# Pairing a minibinder with an AsnC/Lrp ligand-binding domain

An exposed β-sheet poses a double chemical problem: its edge strands offer backbone hydrogen bonds that demand precise alignment, while its face mixes nonpolar and charged side chains. Here a 90-residue minibinder addresses such a site on an AsnC/Lrp ligand-binding domain-containing transcription regulator from the TACK group. All structures are computed, and every effect on binding is a prediction drawn from them.

Target sequence: MQAYVLINCNTGSETTLISELKELPEIIEINGVWGKYDIFIKISTADPNGVEQIVKRLRNHPDIVDTYTMHVLYGQGGTIDNE

Starting binder: MEEEISEEILEELIEEAKRFFEKNKKKIKKYFKSSEGRSFVHVLEAPEGELVLLRFDLDKNGNIYVTLFIAEDDEDEDSGWVSEYRARVE

Modelled complex:
Amino acid sequence: MQAYVLINCNTGSETTLISELKELPEIIEINGVWGKYDIFIKISTADPNGVEQIVKRLRNHPDIVDTYTMHVLYGQGGTIDNE
Amino acid sequence: MEEEISEEILEELIEEAKRFFEKNKKKIKKYFKSSEGRSFVHVLEAPEGELVLLRFDLDKNGNIYVTLFIAEDDEDEDSGWVSEYRARVE
């Protein structure tokens, strides 16, 4: 099960929050975001409910204002050549 | 259509991503130097209200790629379904 989550957090909490998230083994990618959101993470878990459980935990975090979950569609996407 | 993004829209989004890269090339490359292999991530606001995320990556050979994450909202405003598309920008 793989999903991505965009996170908005309280101003000034990004560095601490990223450090906390790095300790979760299900979170395999973490990046800061420029623009509308603050943090972008990738979740990979064998638990069919694992993404939902992690998102629920995030939404209960005092420094997290909002989240947007992007569920990965099997069989969509690809690589496109460019010049 | 709940199926696939049209090829025409995808091509437009890829061109928009390339324009963003060219406009912000210096900032993105500076970020790669200071971030020790982390990605540069930026949110686009697409004309039709789609959520489009651009992730720029530098590989070990010096090539730069963009991955477009194109999300369509589901019933819940706090989630959607995403397709990933990757193209080289430099």
């Amino acid at each position: 099960m793989q999903a991505y989550v965009l996170i908005n957090c309280n101003t000034g909490s990004e560095t601490t929050l990223i450090s906390e998230l790095k300790e979760l083994p299900e979170i395999i990618e973490i990046n800061g975001v420029w623009g509308k959101y603050d943090i972008f993470i990738k979740i990979s878990t064998a638990d069919p409910n694992g993404v939902e459980q992690i998102v629920k935990r995030l939404r209960n975090h005092p420094d997290i204002v909002d989240t947007y979950t992007m569920h990965v569609l099997y069989g969509q996407g690809g690589t496109i050549d460019n010049e | 259509m709940e199926e696939e993004i049209s090829e025409e829209i995808l091509e437009e989004l890829i061109e928009e991503a390339k324009r963003f890269f060219e406009k912000n090339k210096k900032k993105i490359k500076k970020y790669f130097k200071s971030s020790e292999g982390r990605s540069f991530v930026h949110v686009l606001e697409a004309p039709e209200g789609e959520l489009v995320l651009l992730r720029f990556d530098l590989d070990k050979n010096g090539n730069i790629y963009v991955t477009l994450f194109i999300a369509e909202d589901d019933e819940d405003e706090d989630s959607g379904w995403v397709s990933e598309y990757r193209a080289r920008v430099e």

Each mutant is built on the baseline, the best design so far. Residues are the binder's unless marked as the target's.

## The sheet face and its borders

The first mutant combines L51R, E77V, E84Y and A87M. L51 packs on target L6 and Y68, E84 hydrogen-bonds to target Y4, and the others make only glancing contact. With these changes, the complex is predicted to be less stable. Y84 packs on target Y4, V72 and G78, but R51 trades nonpolar packing for a position near target K36, where like charges probably repel.

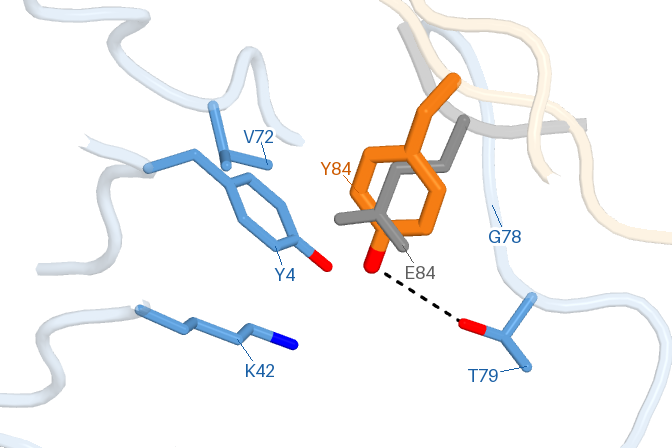
E84Y beside target Y4, V72 and G78, with the old side chain gray, the new one orange and target residues blue. Here and below, any dashes link polar atoms that lie close in one sampled model; some don't hold up in repeat predictions, and the text doesn't count them.

Next come R55A, E72V, V82Q and E84D. R55 forms a salt bridge with target E29, V82 packs on target M70 and V72, E84 meets target Y4, and E72 grazes target Y68. This mutant is predicted to underperform the baseline by far. No reliable pose emerges; removing the salt bridge and placing an amide on nonpolar surface are both plausible causes.

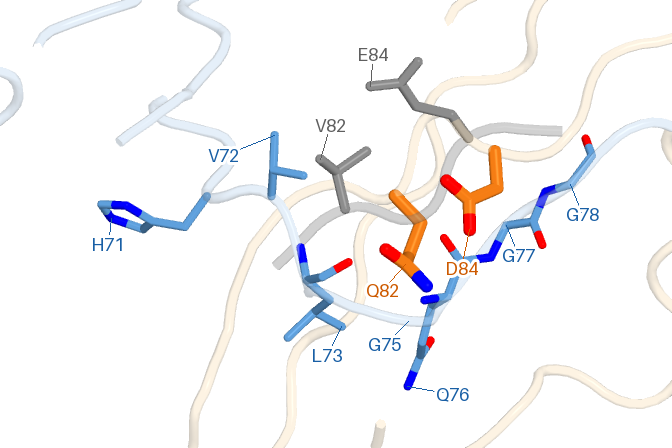
E84D and V82Q overlaid on the baseline pose, near target H71, V72 and L73.

V41A, L51F, E77L and V89D alter two packing residues and two peripheral ones: V41 rests on target N31, V33 and F40, and L51 on target L6 and Y68. Judged against the baseline, the set confers diminished predicted binding. Its placement is uncertain, but alanine may underfill one site while phenylalanine crowds the other.

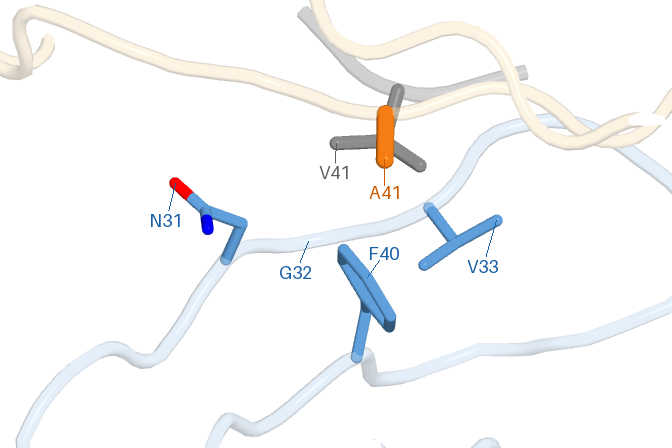
V41A near target N31, V33 and F40.

V43A and D78H replace a valine packed on target K36 and an aspartate salt-bridged to target R59. The complex is expected to be about as stable as before, so the baseline stays. Both positions keep their backbone hydrogen bonds. H78 bonds to target D66 and E45 pairs with target K36, perhaps offsetting the losses.

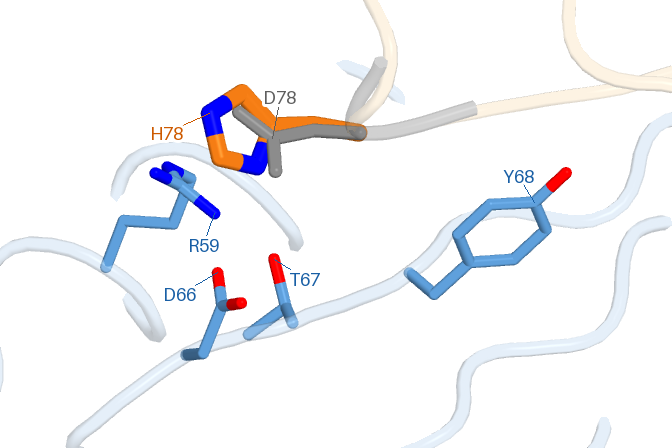
D78H near target R59, D66 and Y68.

L53V and E84M change a leucine lying on target L6 and F40 and the glutamate at target Y4. This mutant is predicted to outperform the baseline by a wide margin and replaces it. V53 adds target M70 to its contacts, while M84 packs on target Y4 and V72 and bonds to the backbone of target G78. Methionine plausibly suits this nonpolar patch better than a carboxylate, although neither change is tested alone.

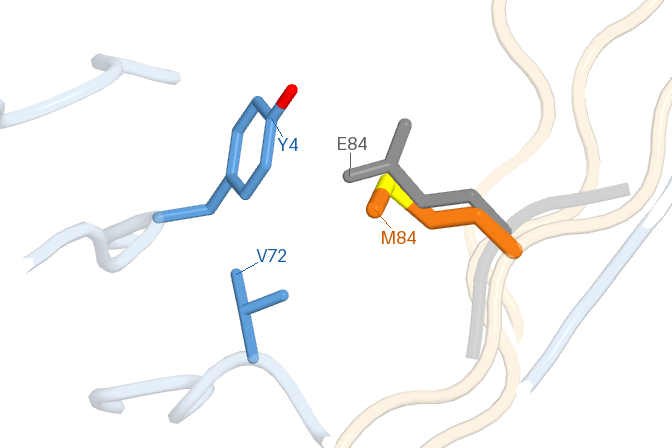
E84M beside target Y4 and V72.

## The fourth binder strand and its neighbors

V53Q, D73E, D78S and R86K come together. V53 packs on the target's sheet, D73 hydrogen-bonds to target Y68, D78 pairs with target R59, and R86 bonds to the backbone of target G78 and I80. Relative to the baseline, predicted binding falls sharply. The model gives no dependable pose; burying a polar glutamine at position 53 is one possible cost.

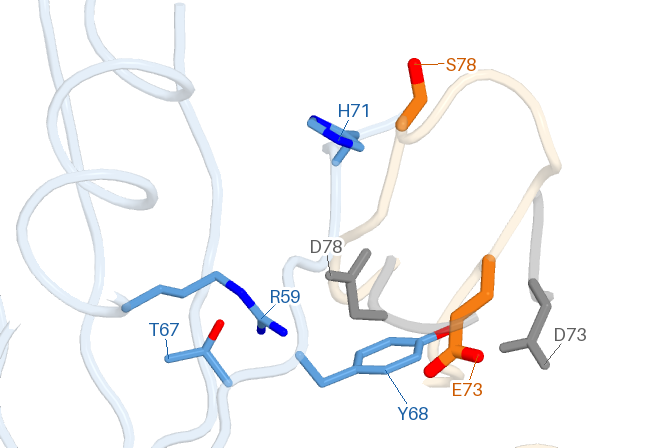
D78S and D73E overlaid on the baseline pose, near target R59, T67 and Y68.

The following mutant carries F69L, D73A, M84Q and R86E. F69 packs on target Y4 and F40, and M84 on target Y4 and V72; D73 and R86 make the bonds just described. The modeled complex is less stable. Backbone bonds at 84 and 86 survive, but Q84 loses its packing and A73 leaves target Y68, suggesting that backbone pairing alone is insufficient.

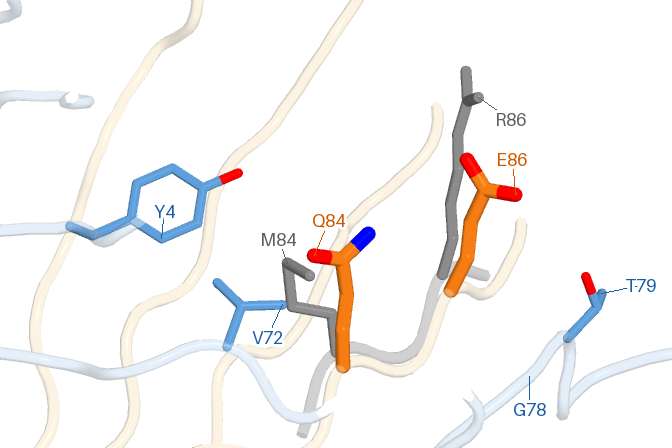
M84Q and R86E near target Y4, V72 and G78.

E4D, F69Y, A87L and R88K alter the ring on target Y4 and F40 and three residues that only brush the target's C-terminal loop. This mutant is predicted to roughly match the baseline, which is retained. Y69 preserves the aromatic packing, and the others lose contacts that apparently matter little.

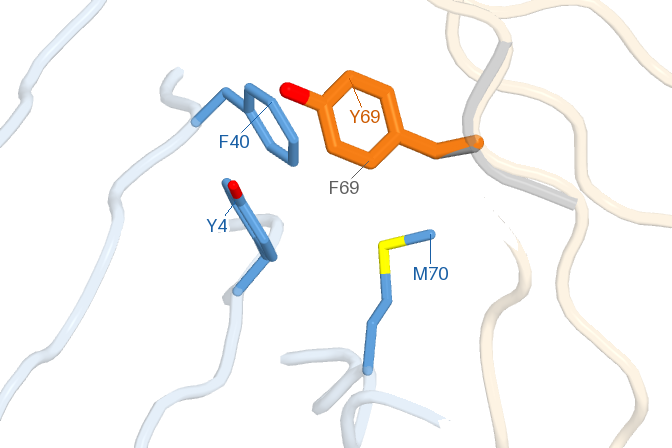
F69Y among target Y4, F40 and M70.

L10Y, F40E, V53Y and G80I follow. L10 touches target I80, F40 packs on target W34, V53 sits on the sheet, and G80 pairs with the backbone of target T69 and H71. Against the baseline, they confer greatly diminished predicted binding. I80 adds packing on target Y68 and M70, but Y10 and E40 lose contact, Y53 forfeits its packing, and V41 loses its backbone bond to target W34. Added bulk may pry the sheets apart.

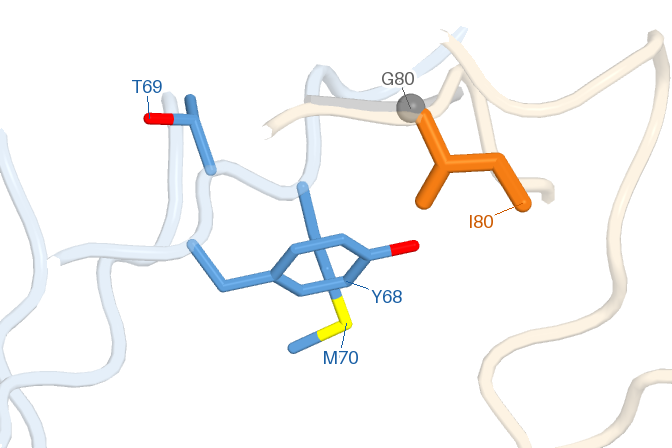
G80I beside target Y68, T69 and M70.

## The two strand edges

R38E, H42Y, S79E and V82A span both edges. R38 skims target N31, H42 bonds to the backbone of target W34, S79 touches target Y68 and T69, and V82 packs on target M70 and V72. The complex is predicted to be more stable, and this mutant becomes the baseline. Y42 packs on target W34 and G35, and E79 hydrogen-bonds to target H71. A82 and V43 gain backbone bonds to target L73 and K36, respectively, so extended strand pairing may outweigh D73's lost bond to target Y68.

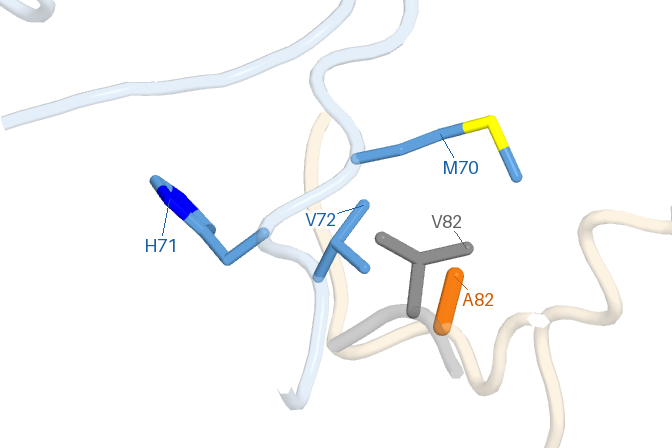
V82A beside target M70, H71 and V72.

V43A and D78H return, now with W81Q and S83I. V43 packs on target L6, V33, K36 and Y37, D78 pairs with target R59, W81 covers target H71 and L73, and S83 grazes the latter. This mutant is predicted to outperform the baseline and is carried forward. A43 keeps its backbone bonds, H78 hydrogen-bonds to target R59 and D66, and Y85 gains a bond to the backbone of target G77. These polar contacts may help, though Q81 packs only on target L73 and no change can be credited alone.

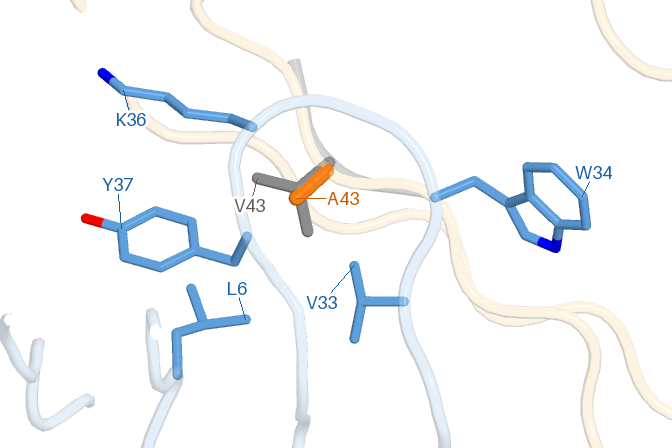
V43A near target V33, W34, K36 and Y37.

F40Y and F69L modify the rings lying, respectively, on target W34 and on target Y4, F40, M70 and V72. Compared with the baseline, the pair confers weaker predicted binding. Y40 still packs on the tryptophan, whereas L69 no longer reaches target V72, making the smaller side chain the likelier cause.

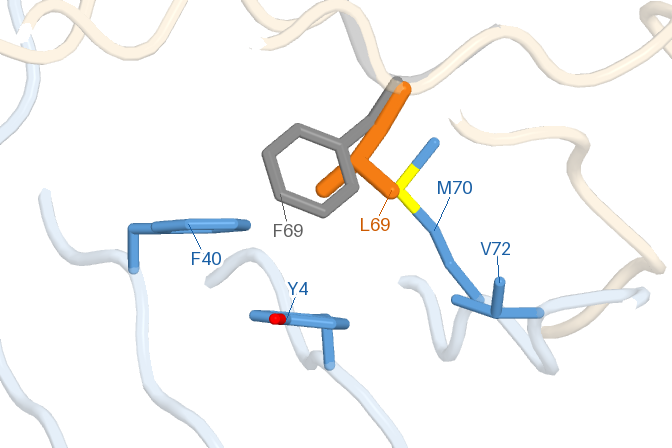
F69L among target Y4, F40, M70 and V72.

F40Y is then combined with V41L, H78D and I83S. F40 and V41 pack along the target strand around V33, H78 bonds to target R59 and D66, and I83 brushes target Q76 and G77. Predicted stability is about the same, and the baseline stands. Y40 and L41 retain their contacts, further implicating F69L in the previous result. D78 keeps only its backbone bond, so the histidine's extra bonds appear dispensable.

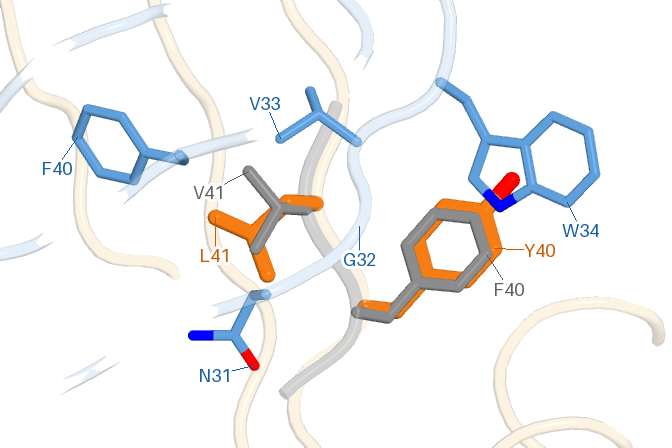
V41L and F40Y near target N31, V33, W34 and F40.

I14V, F40N, A82S and Y85N come next. I14 grazes target I80, F40 covers target W34, A82 rests on target M70, and Y85 packs on target G77, G78 and I80. This mutant is predicted to fall far below the baseline. Both asparagines lose the packing of the rings they replace, and S82 loses the backbone bond to target L73, probably loosening both edges.

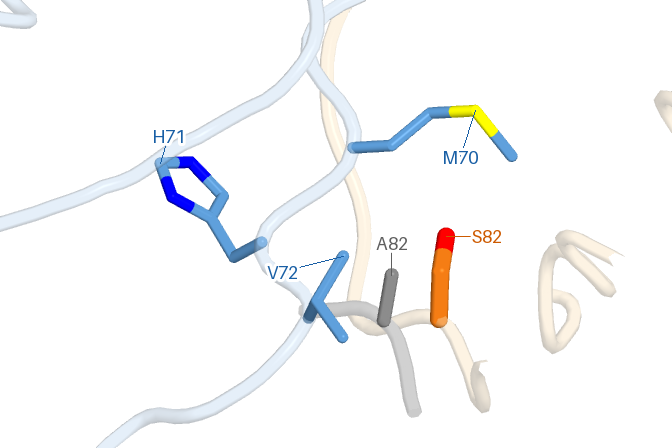
A82S beside target M70, H71 and V72.

## The interface core and flanking loops

E3F and V41L change a residue with no lasting contact and the valine on target N31, V33 and F40. Judged against the baseline, they confer essentially no change in predicted binding and are not kept. L41 reproduces valine's contacts, while F3 only skims target L73 and Q76.

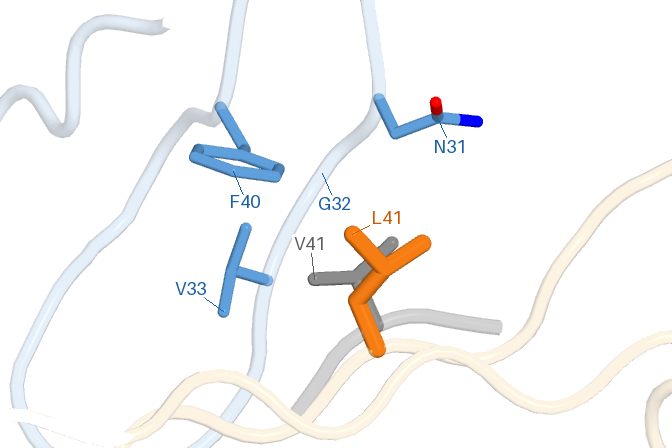
V41L near target N31, V33 and F40.

V41L recurs with D76M, G80Y and R86T. D76 has no stable partner, G80 pairs with the backbone of target T69 and H71, and R86 with that of target I80. The complex is expected to be less stable. Y80 packs on target Y68 and M70, but F69 loses target M70 and T86 loses its backbone bond. Since V41L is tolerated elsewhere, crowding at 80 or loosening at 86 seems more likely responsible.

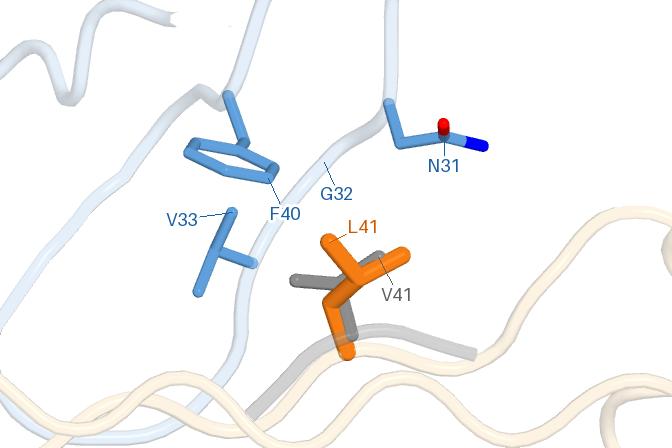
V41L beside target N31, G32, V33 and F40.

L51A, R55Q, E72S and H78V are also combined. L51 packs on target L6, Y37, Y68 and M70, R55 pairs with target E29, H78 bonds to target R59 and D66, and E72 is free. This mutant is predicted to bind far more weakly than the baseline. A51 retains only target Y68, Q55 loses the salt bridge, and V78 cannot form side-chain hydrogen bonds. Core packing and charge pairing probably both suffer.

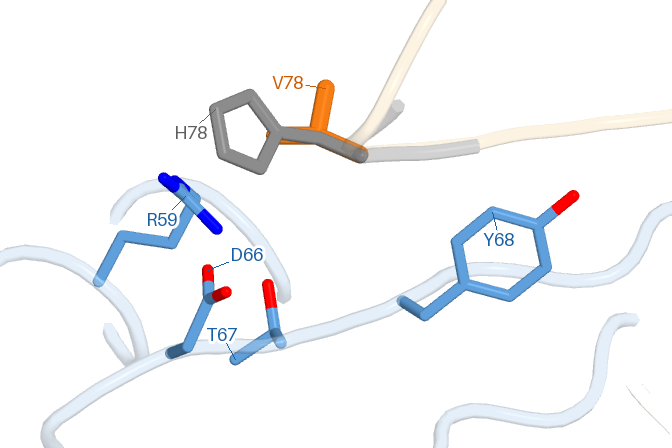
H78V near target R59, D66 and Y68.

## What the target asks of a binder

The best design carries R38E, H42Y, V43A, L53V, D78H, S79E, W81Q, V82A, S83I and E84M. It is predicted to bind far better than the start, with a confidently modeled interface.

Final binder: MEEEISEEILEELIEEAKRFFEKNKKKIKKYFKSSEGESFVYALEAPEGELVVLRFDLDKNGNIYVTLFIAEDDEDEHEGQAIMYRARVE

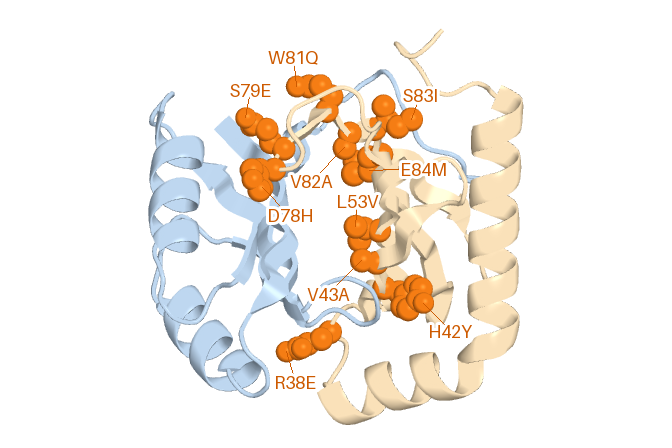
The final complex, with the target pale blue, the binder pale orange and side chains differing from the start as orange spheres.

The predictions favor backbone pairing along both target edges: binder positions 41 and 43 with target W34 and K36, and 78–82 with target T69–L73, helped by glycine at 80 and alanine at 82. Between the edges, they favor moderate aliphatic residues at 41, 51 and 53 and an aromatic ring at 69, covering target Y4, L6, F40 and M70. Rings at 40 and 42 suit target W34, and Y85 suits the target's C-terminal loop. Methionine is preferred at 84, where it ends up on target Y74. At the rim, R55 complements target E29, and histidine or aspartate serves at 78.

Models disfavor mutants that put charge or polarity on the nonpolar face, add bulk at 53 or 80, replace contacting rings with smaller residues, or remove R55. Because changes are made in groups, these individual preferences remain inferences.